# Side-chain requirements for a nanobody against Bacteroidales ClpS

The site on ClpS, the ATP-dependent Clp protease adapter protein from Bacteroidales, posed a mixed chemical problem. Its largely helical surface placed aromatic and aliphatic side chains beside amides and charged groups, so a binder had to cover nonpolar patches while accommodating their polar neighbours. All structures and binding effects described here were computed, not measured, and may be mistaken.

Target sequence: MSTHTRTIRSKHTQFKLKEPPMYNVIMHNDDVTTMDFVVYVLVRIFRKSEDDAETLMLKVHNEGSAIVGTYSQDIAQSKANYTMNLAKANNFPLQLTIEETR

Starting nanobody (VHH): ELQLVESGGGLVQAGGSLTVSCAASGFISSISVMGWSRQAPGKERELVAMIASKDTSLYADTVEGRFTISRDNAKNTLYLQMNSLKPEDTAMYYCVAERLRSGYGRFTVYEYWGQGTQVTVSG

Structure prediction before any mutation:
């Protein structure tokens, strides 16, 4: 009786029962995208009030970037992608990135 | 003048499916974004889904994975396929259209609403 020795990968990867990681969506300043478009995006897509959107738009302008929302990975990526596709359709080079919260 | 007419609402049991439609007619040129908003009794209107040109769509967290927005440009008709319906999905569903104008350093939004179609989820 021959024994085939195959290493059984018994990675009982203990996925700790903790909440999924959250991701920040970061909006980056550029010299072409209009303030009105940024406010539109922040209100419609990131659900800011008009006043908060204006404040956040100025933060992006003055500081070069800002966190515009925090979501699960799939939602953060979907909102970032939707925003950049809409910007491109309006000839704006607006860029958004996501990063895991620490 | 742009007209948006919703249809397909009705009564459906919890866990069921329903498709609502929105026909756009009249001055329909340059509609950039279409979407669905809903208002439940005693609540504020809630954006449910948006679709921009080129197959880009976005959903409210509360409907993600259950609802699908689509647009038939040949028929100028917007659809919302609603699956796994819950009583909290009961609302008047409004079609929304937006014209986005950009150029000369400006960006302007023109927004249009239909009269709504009632969706009621029992059970």

Residues were numbered sequentially along each chain, without an antibody numbering scheme. Initially, the binder's CDR2 lay around target Y82, while CDR3 spanned target Y40 and reached toward F92. Each design was built on and compared with the parent sequence, meaning the best design up to that point.

## 1. L58I + E111R

L58I in CDR2 and E111R in CDR3 were together predicted to improve binding. Binder L58 had touched target I45, S78, K79 and Y82, whereas the β-branched isoleucine kept only I45 and Y82. E111R replaced a salt bridge to target R44 with a contact between like charges, and binder M50 also reached R44. Repacking may have outweighed the electrostatic cost, although the contacts did not clearly explain the gain. Both edits were carried forward.

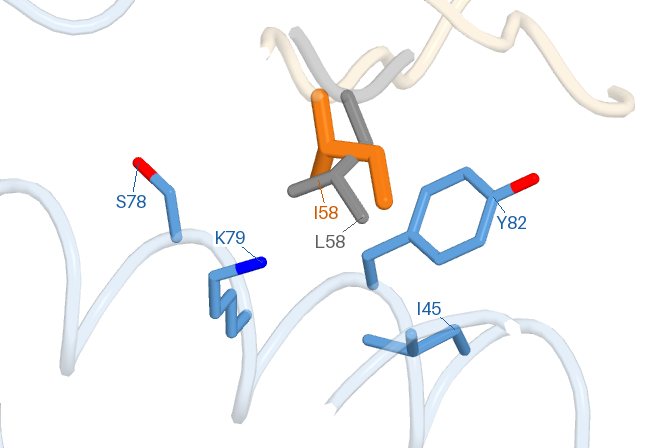
L58I beside target I45, S78, K79 and Y82, with the old side chain in gray, the new one in orange and target residues in blue. In every panel, a dashed line is a polar contact in that particular model; some don't hold up in repeat predictions, and the text doesn't count them.

## 2. L100P + V109F

The CDR3 edits L100P + V109F were predicted to weaken binding greatly. Binder L100 had rested against target Y40 and L86, and binder V109 against Y40, but the variant could not be placed reliably. Proline may have distorted the loop, or phenylalanine may have crowded Y40. Neither edit was kept.

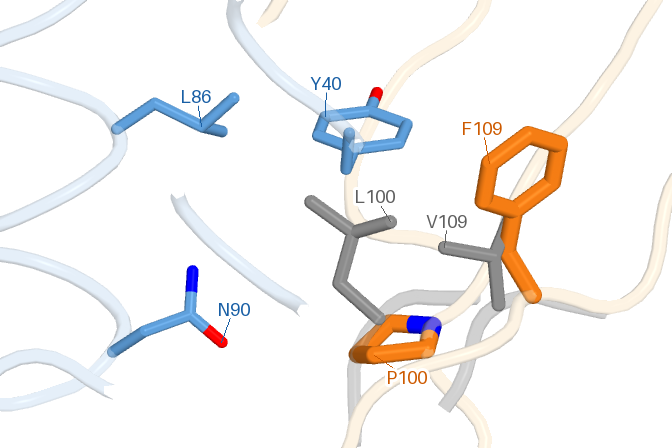
L100P + V109F laid onto the parent's pose, near target Y40, L86 and N90.

## 3. A52L + L100P

Combining A52L in CDR2 with L100P was predicted to impair binding severely. No dependable complex emerged to show what became of the contacts of binder A52 with target Y82, or of binder L100 with target Y40 and L86. Proline was a suspect shared with design 2, but leucine might also have overfilled the space beside Y82. The parent sequence stood.

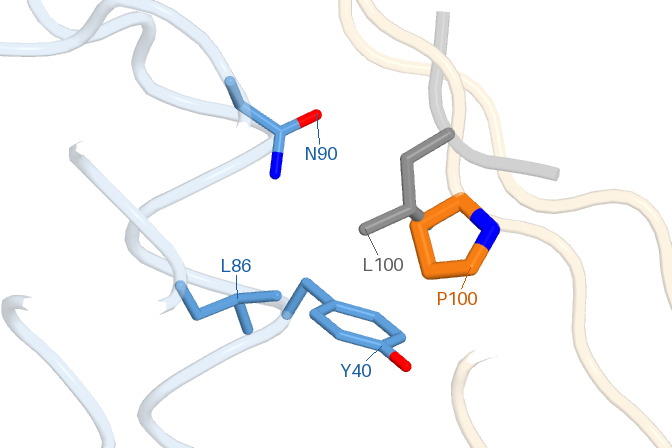
L100P with target Y40, L86 and N90.

## 4. S102L

S102L, in CDR3, was predicted to weaken binding. The serine had hydrogen-bonded to the backbone and side chain of target N90 while touching F92. Leucine preserved the F92 contact but lost the hydrogen bonds, suggesting that a small hydroxyl group suited this spot better than extra nonpolar surface. The edit was dropped.

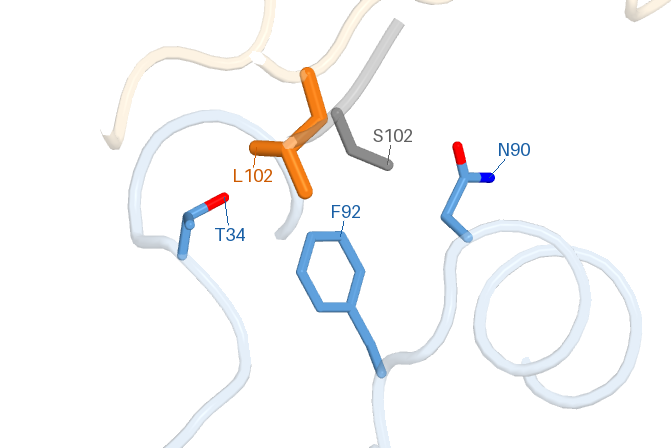
S102L with target T34, N90 and F92.

## 5. M50Y + Y59N

The CDR2 pair M50Y + Y59N was predicted to impair binding. Binder Y50 retained the methionine's contacts with target R44 and Y82 and added a hydrogen bond to the R44 backbone, but binder R111 stopped packing against R44. Binder position 59 had no persistent target contact before or after. The new bond may not have repaid the cost of fitting a rigid ring or removing Y59, and both edits were discarded.

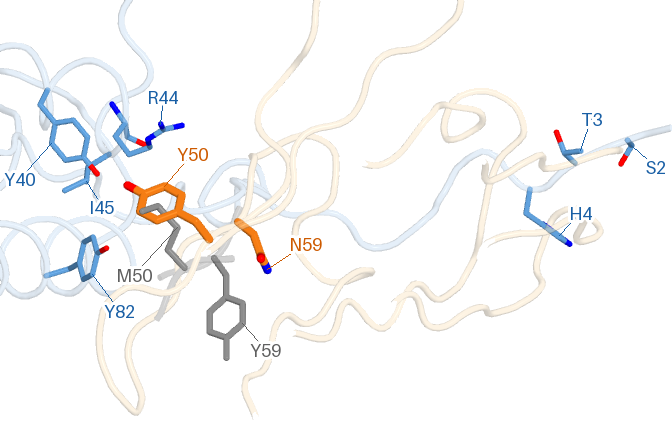
M50Y + Y59N with target residues including Y40, R44, I45 and Y82.

## 6. T56E + Y59D

T56E + Y59D, both in CDR2, were predicted to strengthen binding. Binder T56 had only grazed target Y82 and N85, whereas the longer glutamate lay against N85 and hydrogen-bonded to it. Binder D59 came into marginal contact with target K79, while binder R111 lost its packing against target R44. The hydrogen bond and an acid near the lysine were both plausible contributors. The pair entered the parent sequence.

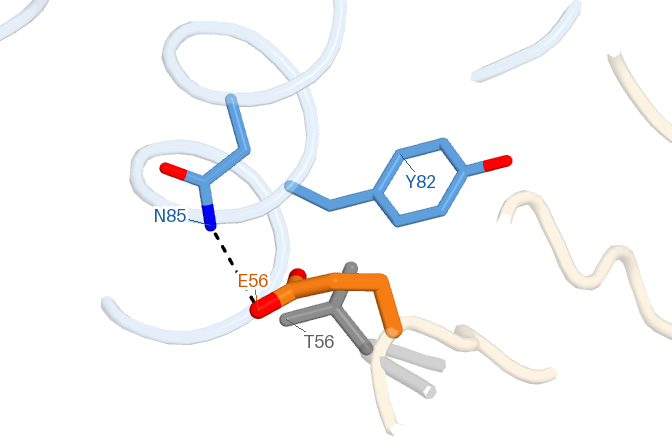
T56E with target Y82 and N85.

## 7. I58A + R111E

I58A + R111E were predicted to weaken binding sharply. Binder I58 had covered target I45 and Y82, and binder R111 had sat near target R44, but the variant's placement was uncertain. Glutamate at 111 had formed a salt bridge in the starting design, so lost nonpolar bulk at 58 seemed the likelier cause, though it was not tested alone. The parent sequence was retained.

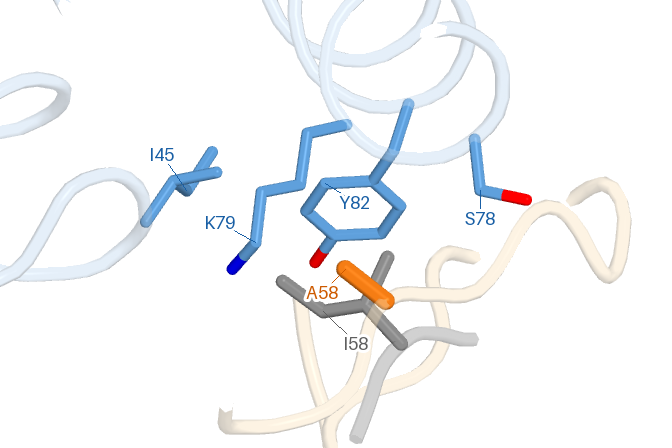
I58A with target I45, S78, K79 and Y82.

## 8. I51T + E56Y

Within CDR2, I51T + E56Y were predicted to impair binding substantially. Threonine lost the faint contact of binder I51 with target Y82. Tyrosine at 56 lay against target K79 and Y82, giving up the glutamate's hydrogen bond to N85. That exchange may have been unfavorable, or the more polar residue at 51 may have unsettled the loop. Neither edit was adopted.

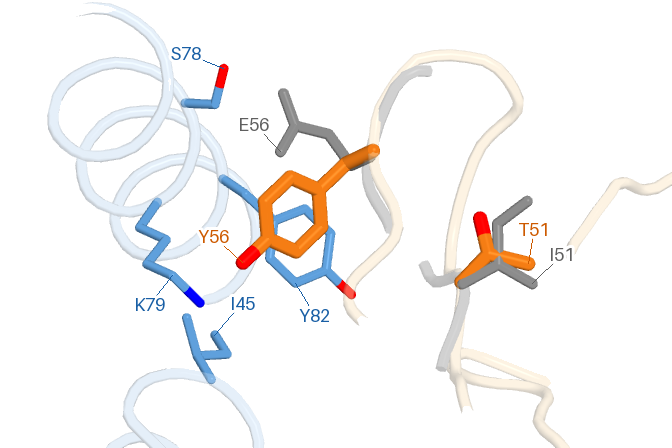
I51T + E56Y near target I45, S78, K79 and Y82, with the old binder laid onto the new pose.

## 9. D59N + R111K

D59N + R111K were predicted to weaken binding markedly. Asparagine removed the binder's negative charge at 59 and its slight contact with target K79. Lysine kept a positive charge near target R44, and binder I58 gained a contact with K79. Lost attraction to K79 could have contributed, but these modest shifts did not account for so large an effect. The parent sequence was unchanged.

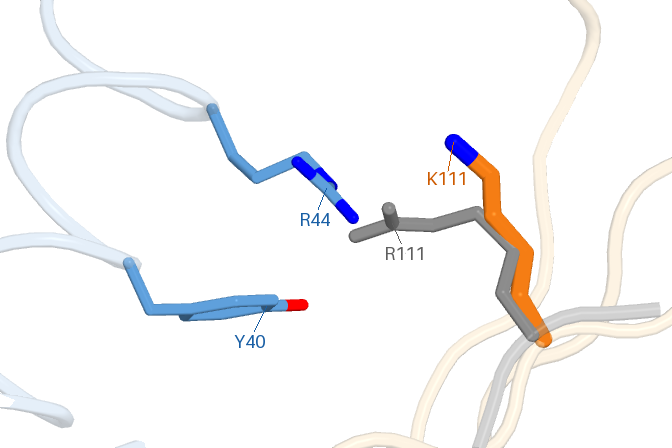
R111K with target Y40 and R44.

## 10. E56T + L100P

E56T with L100P was predicted to impair binding heavily. The edits removed the glutamate that bonded to target N85 and the leucine that met target Y40 and L86, and no reliable binding geometry was found. Threonine at 56 had been compatible with earlier complexes, whereas each design with P100 lacked a credible one. This implicated the proline without isolating it, and both edits were set aside.

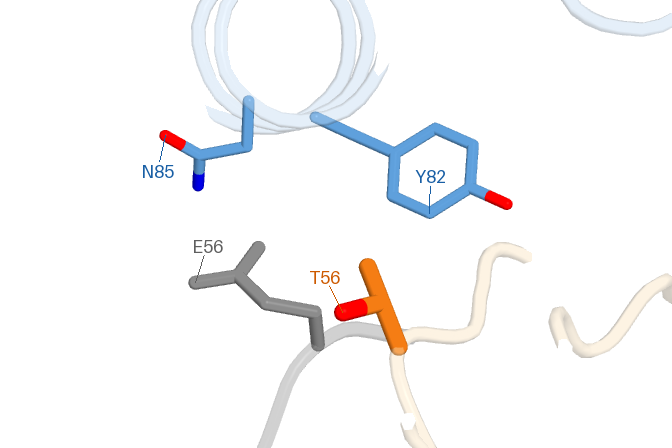
E56T with target Y82 and N85.

## 11. F107S

The single CDR3 edit F107S was predicted to weaken binding greatly. The phenyl ring had nestled among target D36, F37, Y40 and F92. Serine still touched D36 and F37, and hydrogen-bonded to target T34 and, through its backbone, to D36, but it no longer reached Y40 or F92. Binder L100 gained contact with target F37, while binder S102 lost its bond to the target N90 backbone. The new polar contacts apparently could not replace a ring within this aromatic cluster, so F107 stayed.

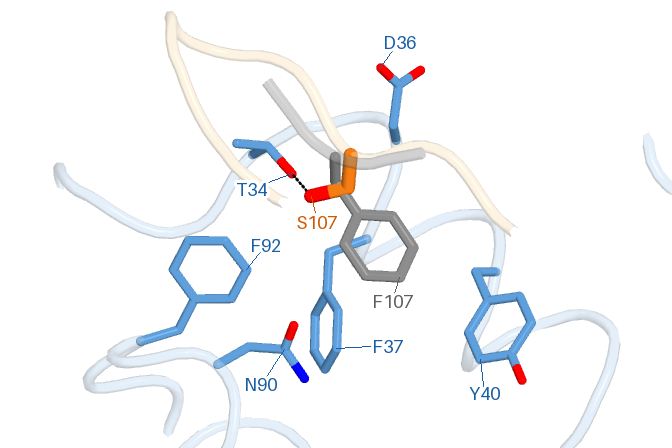
F107S with target T34, D36, F37, Y40, N90 and F92.

## 12. S57V + S102L

S57V in CDR2, combined with S102L, was predicted to impair binding severely. Binder S57 had only brushed target Y82, while binder S102 had engaged target N90 and F92. The variant yielded no trustworthy complex. Because S102L alone had done less harm in an earlier parent sequence, valine may have added a penalty of its own. Both serines were kept.

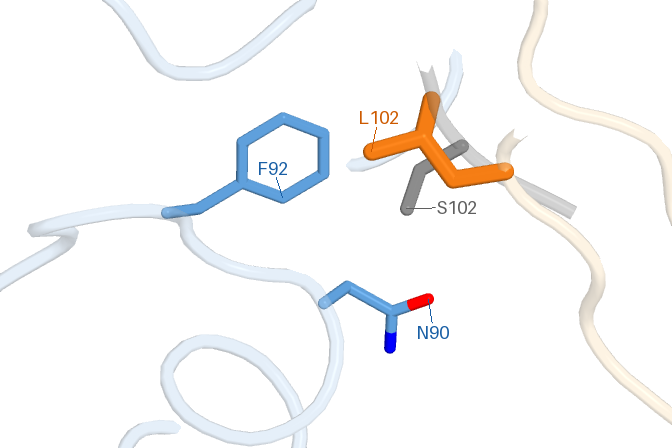
S102L with target N90 and F92.

## 13. A52E

On its own, A52E was predicted to weaken binding considerably. Glutamate still touched target Y82, but binder E56 lost its hydrogen bond and packing with target N85, and binder I58 exchanged target I45 for K79. A larger, charged side chain at this position appeared to displace neighbouring CDR2 contacts. Alanine remained in the parent sequence.

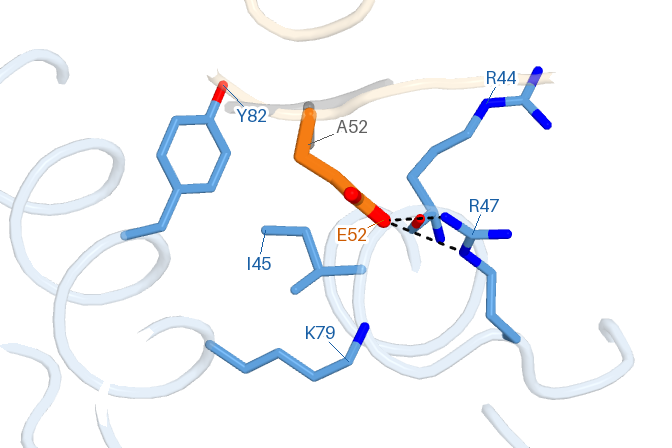
A52E near target R44, I45, R47, K79 and Y82, with the old binder laid onto the new pose.

## 14. D59F + F107R

D59F + F107R were predicted to impair binding profoundly. One edit removed the acid near target K79, and the other put a cation in place of the ring contacting target D36, F37, Y40 and F92. The new contacts could not be assigned with confidence. Design 11 suggested that losing the ring might suffice, although D59F could have contributed. Neither edit was carried forward.

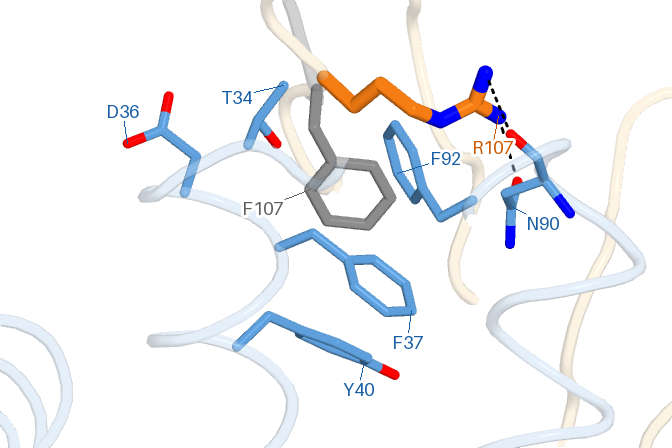
F107R with target T34, D36, F37, Y40, N90 and F92.

## 15. R106T + F107N

The adjacent CDR3 edits R106T + F107N were predicted to weaken binding drastically. Binder R106 had made only glancing contact with target T34, whereas F107 had occupied the target's aromatic cluster. The variant's orientation was unresolved. A small polar amide probably substituted poorly for the ring, but an effect of R106T could not be excluded. The parent sequence stood.

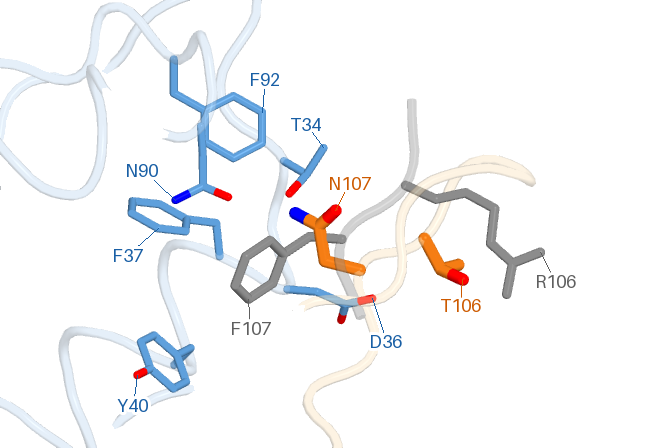
R106T + F107N laid onto the parent's pose, near target T34, D36, F37, Y40, N90 and F92.

## 16. K54N

K54N, in CDR2, was predicted to improve binding. The lysine had made no lasting target contact, and asparagine only skimmed target N85. So light a contact did not explain the gain, which might instead have reflected removal of a positive charge or a more favorable loop conformation. The edit was kept.

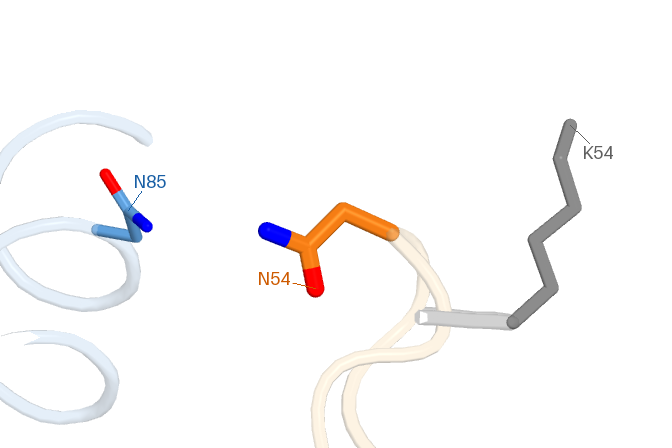
K54N near target N85, with the old binder laid onto the new pose.

## Final design and preferences of the site

Design 16 was the best of the series. It carried K54N + T56E + L58I + Y59D + E111R and was predicted to bind much more strongly than the starting nanobody.

Final sequence: ELQLVESGGGLVQAGGSLTVSCAASGFISSISVMGWSRQAPGKERELVAMIASNDESIDADTVEGRFTISRDNAKNTLYLQMNSLKPEDTAMYYCVAERLRSGYGRFTVYRYWGQGTQVTVSG

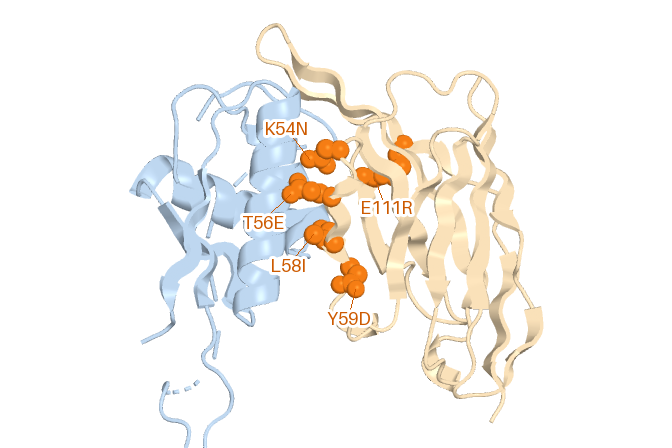
The whole final complex, with the target in pale blue, the binder in pale orange and side chains that differ from the start as orange spheres.

In CDR3, the predictions favored an aromatic ring at 107, set among target F37, Y40 and F92, and a small hydrogen-bonding residue at 102 for target N90. Single edits supported both preferences. Binder L100 and V109 supplied aliphatic contacts around target Y40, though they were changed only in paired edits. Binder E98, never varied, hydrogen-bonded to Y40 and formed a salt bridge with target R44.

In CDR2, the predictions favored compact nonpolar contact around target Y82, with flexible M50, small A52 and branched I58, the last also meeting target I45. Framework L47 extended the interface to target R44 and R47. Polar residues suited the margin, with binder E56 and N54 toward target N85 and binder D59 near target K79, although only the benefit of N54 was isolated. Binder R111 persisted despite the like charge of target R44, and its own contribution remained unclear.

The predictions argued against replacing F107 with a polar residue, placing leucine at 102 or introducing glutamate at 52. Paired edits also cautioned against proline at 100, alanine at 58 and loss of the acids at 56 and 59. Overall, they favored hydrogen bonds that supplemented the close nonpolar fit around target Y40 and Y82 without displacing it.